Researcher: An arginine stands on one strand of the target site, right beside a loop aspartate. The target is an acylphosphatase from Pseudomonadota: MNTSPAVRRLLVSGLVQGVGYRHATTVVAARLAVHGWVRNLADGRVEVAVWGEAEAVARLIAWTRQGPPAGRVDGVLVEEGPAAWSGAATGFVQRPTAAGPEAL

The starting nanobody, numbered sequentially rather than by an antibody scheme, is: EVQLVESGGGVVQPGGSLRLSCVASRIIVRLHTMAWYRQTPGNQRDWLATIARDGDTKYADSVKGRFTVSRDNAKNTVYLQMNSLRPEDTALYYCRDLNTNYWGQGTLVTVSS

Co-folded model of the target and the binder:
């Protein structure tokens, strides 16, 4: 229904590092044909940038609230991402661990 | 909106101890992932410790073995026990709710002779 891409930044808290979260996110993102990246943050959170068709992005967000079975998601903060992300790269990749979240 | 109020900062000698408190309102600390950071002038805030909903803890290498994060769910409070303090631990210390990304106001710790 939406012809404009959805662009979101997610901050995932809980027991979400060392549990296969990032890999699982890339698998789900590929199945949904959404673009972006996932990385660990030094503080124990996982950061996701995602853009694509709005329903596909919503499905990815719903999956991130559940996460892989080895983990335990305490919360997902969902924020609008900058529109410029949607014109950048295609595909969905893991990025190196960062000290803090991407500035928006 | 979330409010986090840190207290317990002060001046201590090297080798001393302090316990910082972070009292939360408008969230239930038991249900959130909470963290401590510190900041020196001219630098970004450095992560120190995290306590997850299920009680699991993580620590930055620089404080592991000296600092302990804990919480008292009945008081809706997160603590940072700081032992074996060093002059380089001098900083403004912040509590953060990682579920909402909100910060406290900070409490100053000075470690000097």
């Amino acid at each position: 229904m939406n012809t404009s891409p959805a662009v979101r930044r997610l901050l995932v808290s809980g027991l979400v590092q060392g549990v296969g979260y990032r890999h699982a996110t890339t698998v789900v993102a590929a199945r949904l044909a959404v673009h972006g990246w996932v990385r660990n943050l030094a503080d124990g959170r996982v950061e996701v940038a995602v853009w694509g068709e709005a329903e596909a992005v919503a499905r990815l967000i719903a999956w991130t609230r559940q996460g892989p079975p080895a983990g335990r998601v305490d919360g997902v903060l969902v924020e609008e991402g900058p529109a410029a992300w949607s014109g950048a790269a295609t595909g969905f990749v893991q990025r190196p661990t960062a000290a803090g979240p991407e500035a928006l | 909106e979330v409010q986090l109020v840190e207290s317990g900062g002060g001046v201590v000698q090297p080798g001393g101890s302090l316990r910082l408190s972070c009292v939360a309102s408008r969230i239930i600390v038991r249900l959130h992932t909470m963290a401590w950071y510190r900041q020196t002038p001219g630098n970004q805030r450095d992560w120190l410790a995290t306590i997850a909903r299920d009680g699991d803890t993580k620590y930055a290498d620089s404080v592991k073995g000296r600092f302990t994060v804990s919480r008292d769910n009945a008081k809706n409070t997160v603590y940072l026990q700081m032992n074996s303090l060093r002059p380089e631990d001098t900083a403004l210390y912040y509590c953060r709710d990682l579920n909402t990304n909100y910060w406290g106001q900070g409490t100053l710790v000075t470690v000097s002779s």

How do they meet?

Modeller: Every structure and outcome here reflects a computed picture of the interface, not an experiment. That arginine, target Arg45, contacts the binder's CDR3, while its neighbour Asp43 meets the framework and CDR2. Target Asp74 hydrogen-bonds with all three CDRs.

Researcher: Does p.Thr100Ser make a better predicted binder?

Modeller: No, it's about the same, so the starting design remains the incumbent. Either CDR3 side chain only grazes target Leu77. Binder Asn101 stops packing there, apparently at little cost.

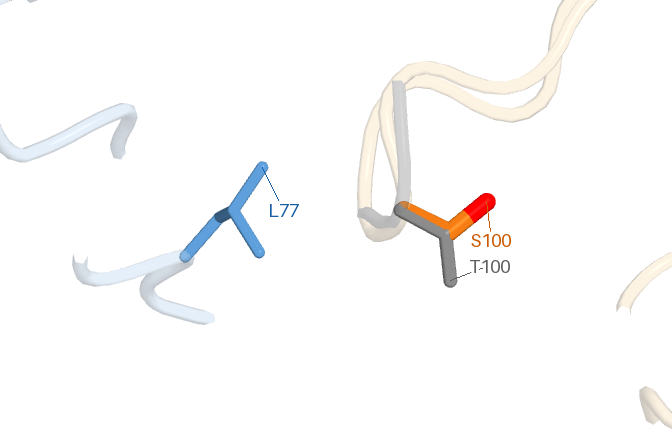
p.Thr100Ser by target Leu77, with the old side chain gray, the new one orange and target residues blue. In every panel, a dashed line is a polar contact in that particular model; a bond that most other predictions lack is treated as absent in the text.

Researcher: Do p.Ile28Pro and p.Lys58Leu together reduce predicted affinity?

Modeller: No, they raise it, giving a new incumbent. Position 28 in CDR1 has no lasting contact either way. In CDR2, position 58 trades a hydrogen bond to target Gln17 for a brush with Ala42 and Gly44. Binder Arg53 gains a salt bridge to target Asp74, and binder Asp54 packs against target Arg72. Neither change can be credited alone.

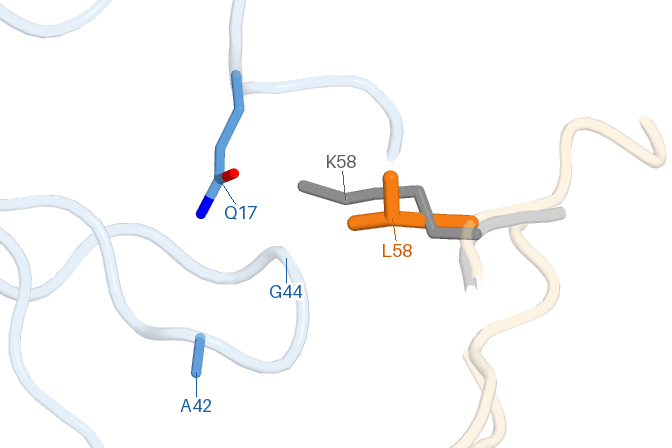
p.Lys58Leu with target Gln17, Ala42 and Gly44.

Researcher: If we make p.Leu31Lys and p.Asn101Gly, do we lose predicted affinity?

Modeller: Yes, it falls steeply, and no reliable pose emerges. Leu31 in CDR1 only skims target Asp74, whereas Asn101 hydrogen-bonds to target Arg45 and rests on Leu77. Glycine has no side chain for either job, though the lysine may share the blame.

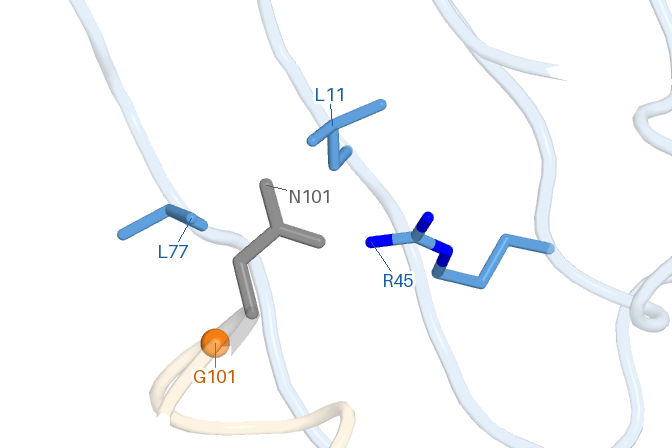
p.Asn101Gly with target Leu11, Arg45 and Leu77.

Researcher: Are p.Thr50Lys and p.Arg53Ile likely to strengthen binding?

Modeller: No, they probably weaken it greatly, leaving the placement uncertain. In CDR2, Thr50 hydrogen-bonds to target Asp43's backbone, and Arg53 pairs with Asp74. Lysine may be too long for the first role, and isoleucine lacks the charge for the second. Either could be responsible.

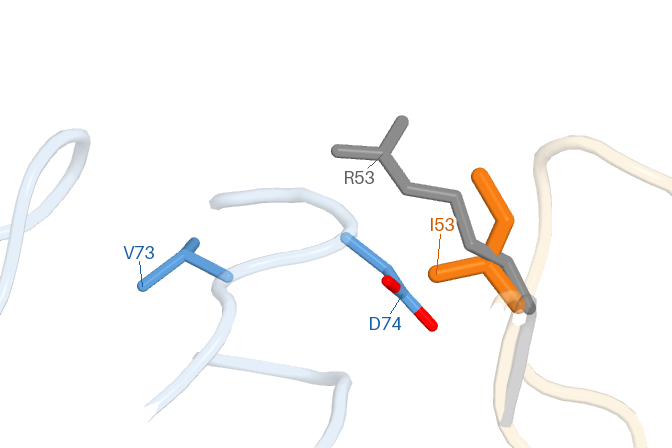
p.Arg53Ile overlaid on the incumbent's pose, with target Val73 and Asp74.

Researcher: Do p.Asp54Trp and p.Asn99Arg improve the modelled binder?

Modeller: No, it's far worse, with no dependable pose. Asp54 forms a salt bridge with target Arg72, while Asn99 in CDR3 hydrogen-bonds to target Ser13 and the Asp74 backbone. Both replacements put bulk where short polar groups fit, a plausible cause.

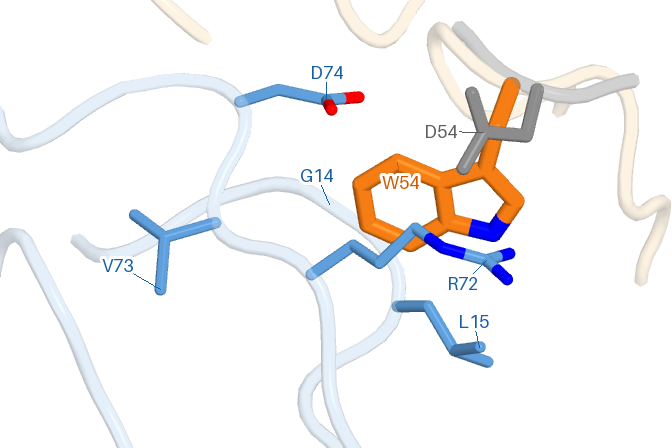
p.Asp54Trp overlaid on the incumbent's pose, with target Leu15, Arg72 and Asp74.

Researcher: Does p.Gly55Asp reduce computed affinity?

Modeller: No, it raises it, and this candidate takes over. Neither residue holds a target contact, so the effect looks indirect, perhaps through CDR2's shape. Binder Asp54 stops packing on target Arg72, but that arginine gains a salt bridge from binder Asp56 and a hydrogen bond from Arg53's backbone.

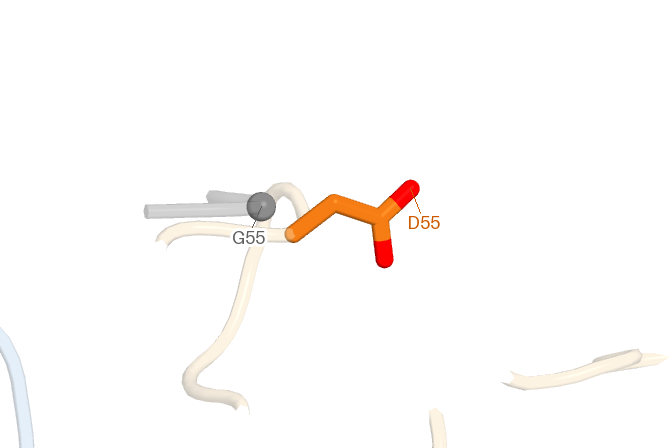
p.Gly55Asp, with no target residue near enough to draw.

Researcher: With p.Asn101Met, do we lose predicted affinity?

Modeller: Yes, a great deal, and the pose becomes unresolved. Methionine could in principle pack against target Leu77, but is a poor substitute for the amide that bonds to Arg45. This position seems to need its polar group.

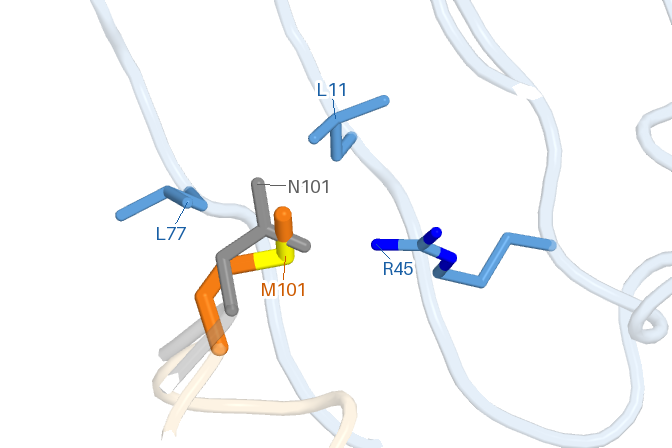
p.Asn101Met with target Leu11, Arg45 and Leu77.

Researcher: Is p.Asn99Leu likely to strengthen binding?

Modeller: No, it probably weakens it severely. The hydrogen bonds to target Ser13 and the Asp74 backbone vanish, and leucine finds no stable contact. The residues are similar in size, which suggests the amide is what matters.

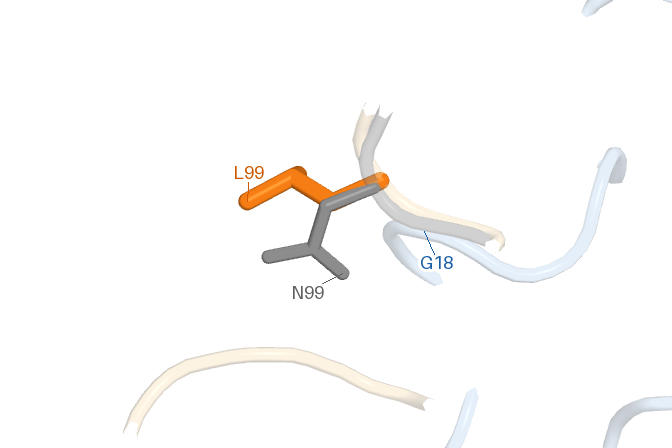
p.Asn99Leu with target Gly18, the incumbent overlaid on the candidate's pose.

Researcher: Does p.Thr33Ile make a better predicted binder?

Modeller: No, a much worse one, without a trustworthy pose. In the incumbent, this CDR1 threonine only lightly touches target Ser13, Gly14 and Asp74, but in the starting design it hydrogen-bonds to the last two. A larger, nonpolar group presumably suits that polar spot badly.

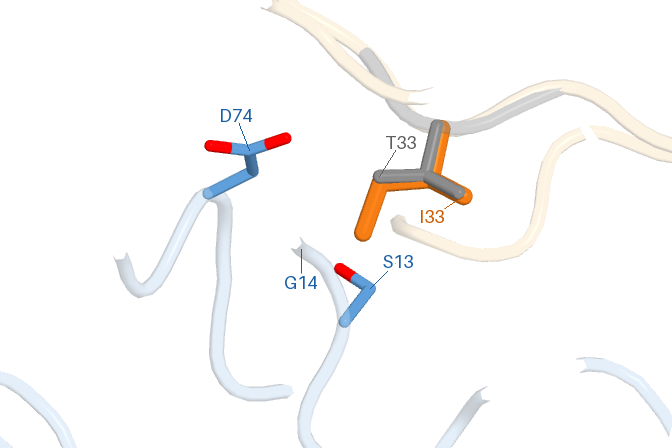
p.Thr33Ile overlaid on the incumbent's pose, with target Ser13, Gly14 and Asp74.

Researcher: Does p.Leu58Trp reduce modelled affinity?

Modeller: Yes, sharply. Leucine skirts target Ala42, Asp43 and Gly44, whereas tryptophan packs against target Ala42, Thr97 and Ala99 in a different pose. The ring may be too large for the original arrangement.

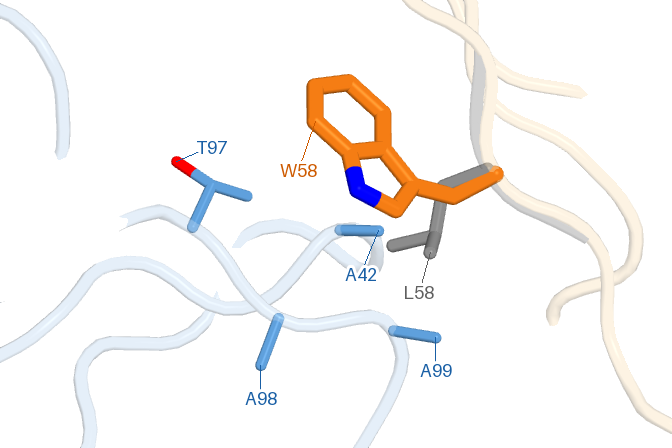
p.Leu58Trp with target Ala42, Thr97 and Ala99, the incumbent overlaid on the candidate's pose.

Researcher: If we make p.Ala52His, do we lose predicted affinity?

Modeller: No, it's roughly kept, and the incumbent stays. This CDR2 alanine just reaches target Arg72 and Asp74, while histidine packs against Gly14 and Leu15. Binder Arg53 and Asp56 lose their bonds to Arg72, possibly cancelling the gain.

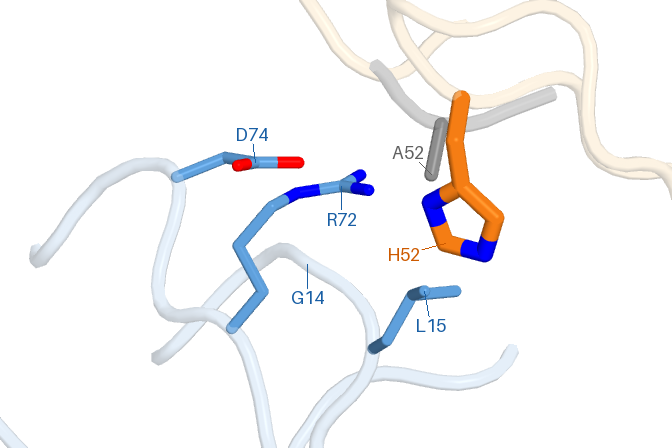
p.Ala52His with target Gly14, Leu15, Arg72 and Asp74.

Researcher: Are p.Thr50Gln and p.Leu58Thr likely to strengthen binding?

Modeller: No, they probably weaken it drastically, and no clear pose forms. Leu58's contacts are light, so I suspect the loss of Thr50's short reach to target Asp43's backbone, but the pair can't establish that.

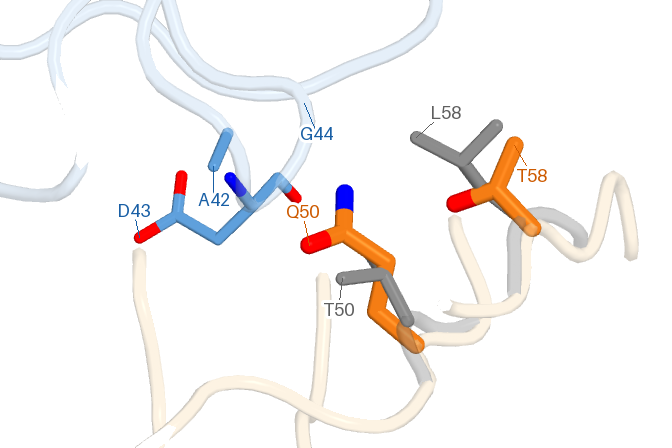
p.Thr50Gln and p.Leu58Thr overlaid on the incumbent's pose, with target Ala42, Asp43 and Gly44.

Researcher: Does p.Ala52Tyr improve the modelled binder?

Modeller: Yes, and it becomes the incumbent. Like histidine, tyrosine lies against target Gly14 and Leu15 at the expense of those Arg72 bonds. Binder Asn101 also shifts its packing from target Leu77 to Leu11. The contacts don't clearly explain tyrosine's advantage.

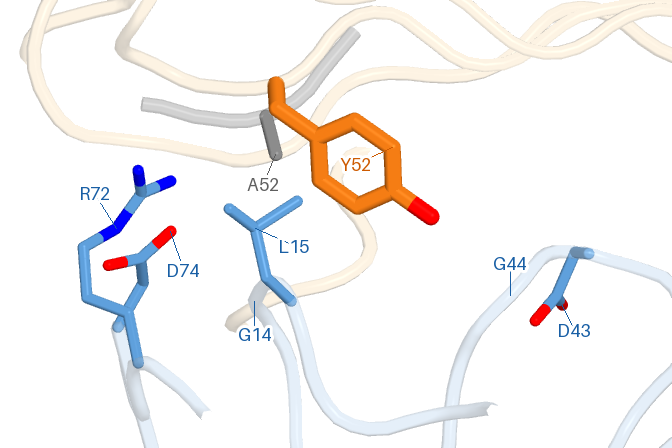
p.Ala52Tyr with target Gly14, Leu15, Arg72 and Asp74.

Researcher: Does p.Leu58Asn reduce computed affinity?

Modeller: No, it leaves it about level, so leucine stays. The faint contacts with target Ala42, Asp43 and Gly44 disappear, while binder Tyr37 gains packing on Asp43. Leucine's own contacts seem dispensable.

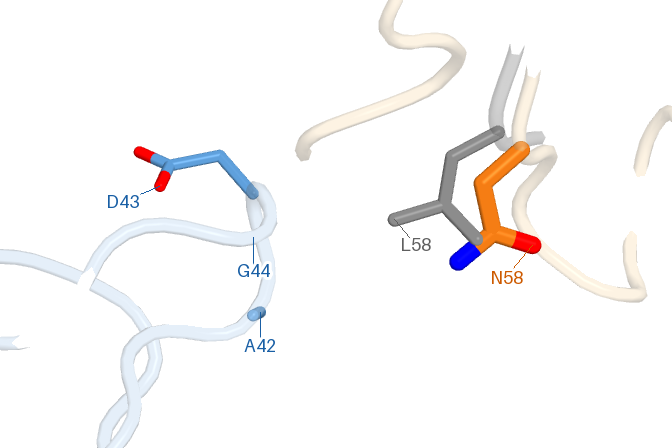
p.Leu58Asn with target Ala42, Asp43 and Gly44.

Researcher: With p.Tyr52Phe, do we lose predicted affinity?

Modeller: Yes, it falls. Without the hydroxyl, the ring keeps target Gly14 but loses Leu15. Binder Leu98's backbone also loses a hydrogen bond to target Ser13, although Asn101 regains Leu77. The hydroxyl appears helpful, despite showing no hydrogen bond to the target.

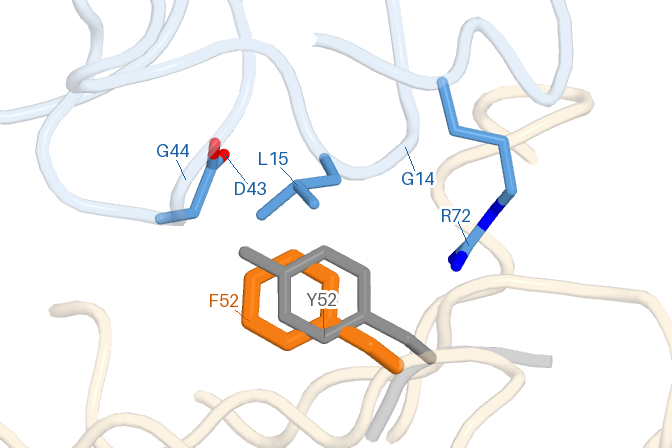
p.Tyr52Phe with target Gly14 and Leu15.

Researcher: Is p.Tyr52Thr likely to strengthen binding?

Modeller: Yes, likely, and it replaces the incumbent. Threonine packs only on target Gly14, but binder Thr33 now settles against Ser13 and recovers its hydrogen bonds to Gly14's backbone and Asp74. That seems to outweigh losing binder Asp54's salt bridge to target Arg72 and binder Leu98's backbone bonds to Ser13 and Arg45. A compact neighbour may give Thr33 room, although alanine's smallness alone doesn't achieve this.

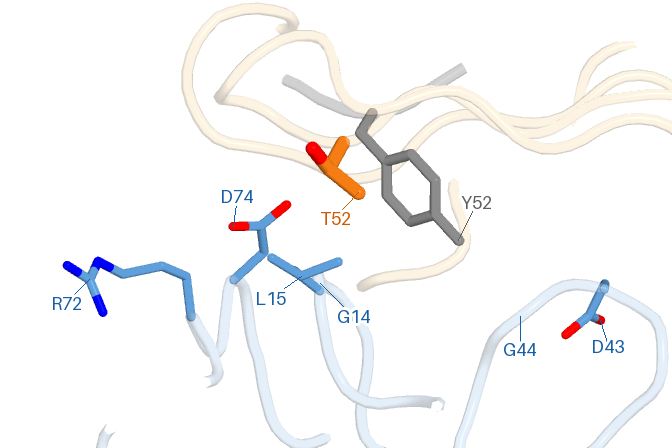
p.Tyr52Thr with target Gly14, Leu15, Arg72 and Asp74.

Researcher: Does p.Leu98Ile make a better predicted binder?

Modeller: No, a far worse one, with no convincing pose. Leu98 in CDR3 lies against target Asp43 and Arg45. Isoleucine is similarly hydrophobic but branches nearer the backbone, so shape is the likely problem.

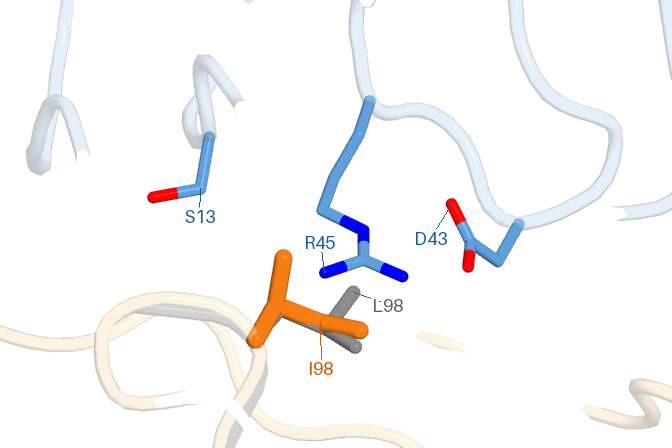
p.Leu98Ile overlaid on the incumbent's pose, with target Ser13, Asp43 and Arg45.

Researcher: Which design comes out best overall?

Modeller: The one carrying p.Ile28Pro, p.Ala52Thr, p.Gly55Asp and p.Lys58Leu. It is predicted to bind far better than the start, with a confidently modelled interface: EVQLVESGGGVVQPGGSLRLSCVASRIPVRLHTMAWYRQTPGNQRDWLATITRDDDTLYADSVKGRFTVSRDNAKNTVYLQMNSLRPEDTALYYCRDLNTNYWGQGTLVTVSS

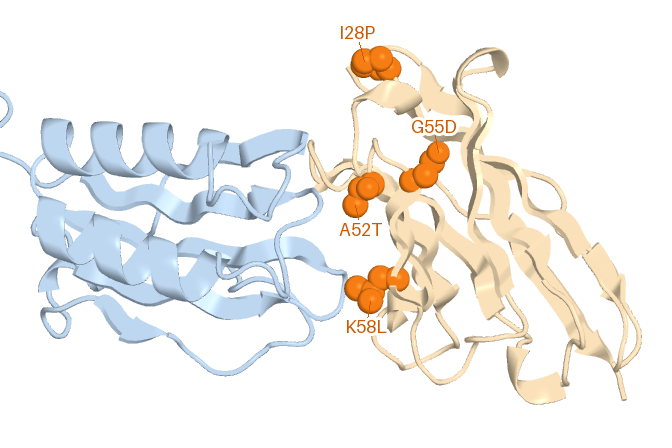
The final complex, with the target pale blue, the binder pale orange and side chains differing from the start as orange spheres.

Researcher: What does this target want from a binder?

Modeller: The predictions favor short polar side chains at the core: Thr33 against target Gly14 and Asp74, Asn99 against Ser13 and Asp74, and Asn101 against Arg45. They also favor leucine's particular shape at binder position 98, over target Asp43 and Arg45.

Binder Tyr37, Trp47 and Thr50 hold target Asp43, and binder Arg53 supplies a positive charge for Asp74, though none of these is changed in isolation. Around that core, the predictions prefer threonine at 52 and aspartate at 55, and accept leucine or asparagine at 58. They argue against nonpolar replacements at 33, 99 and 101, isoleucine at 98, phenylalanine at 52 and tryptophan at 58.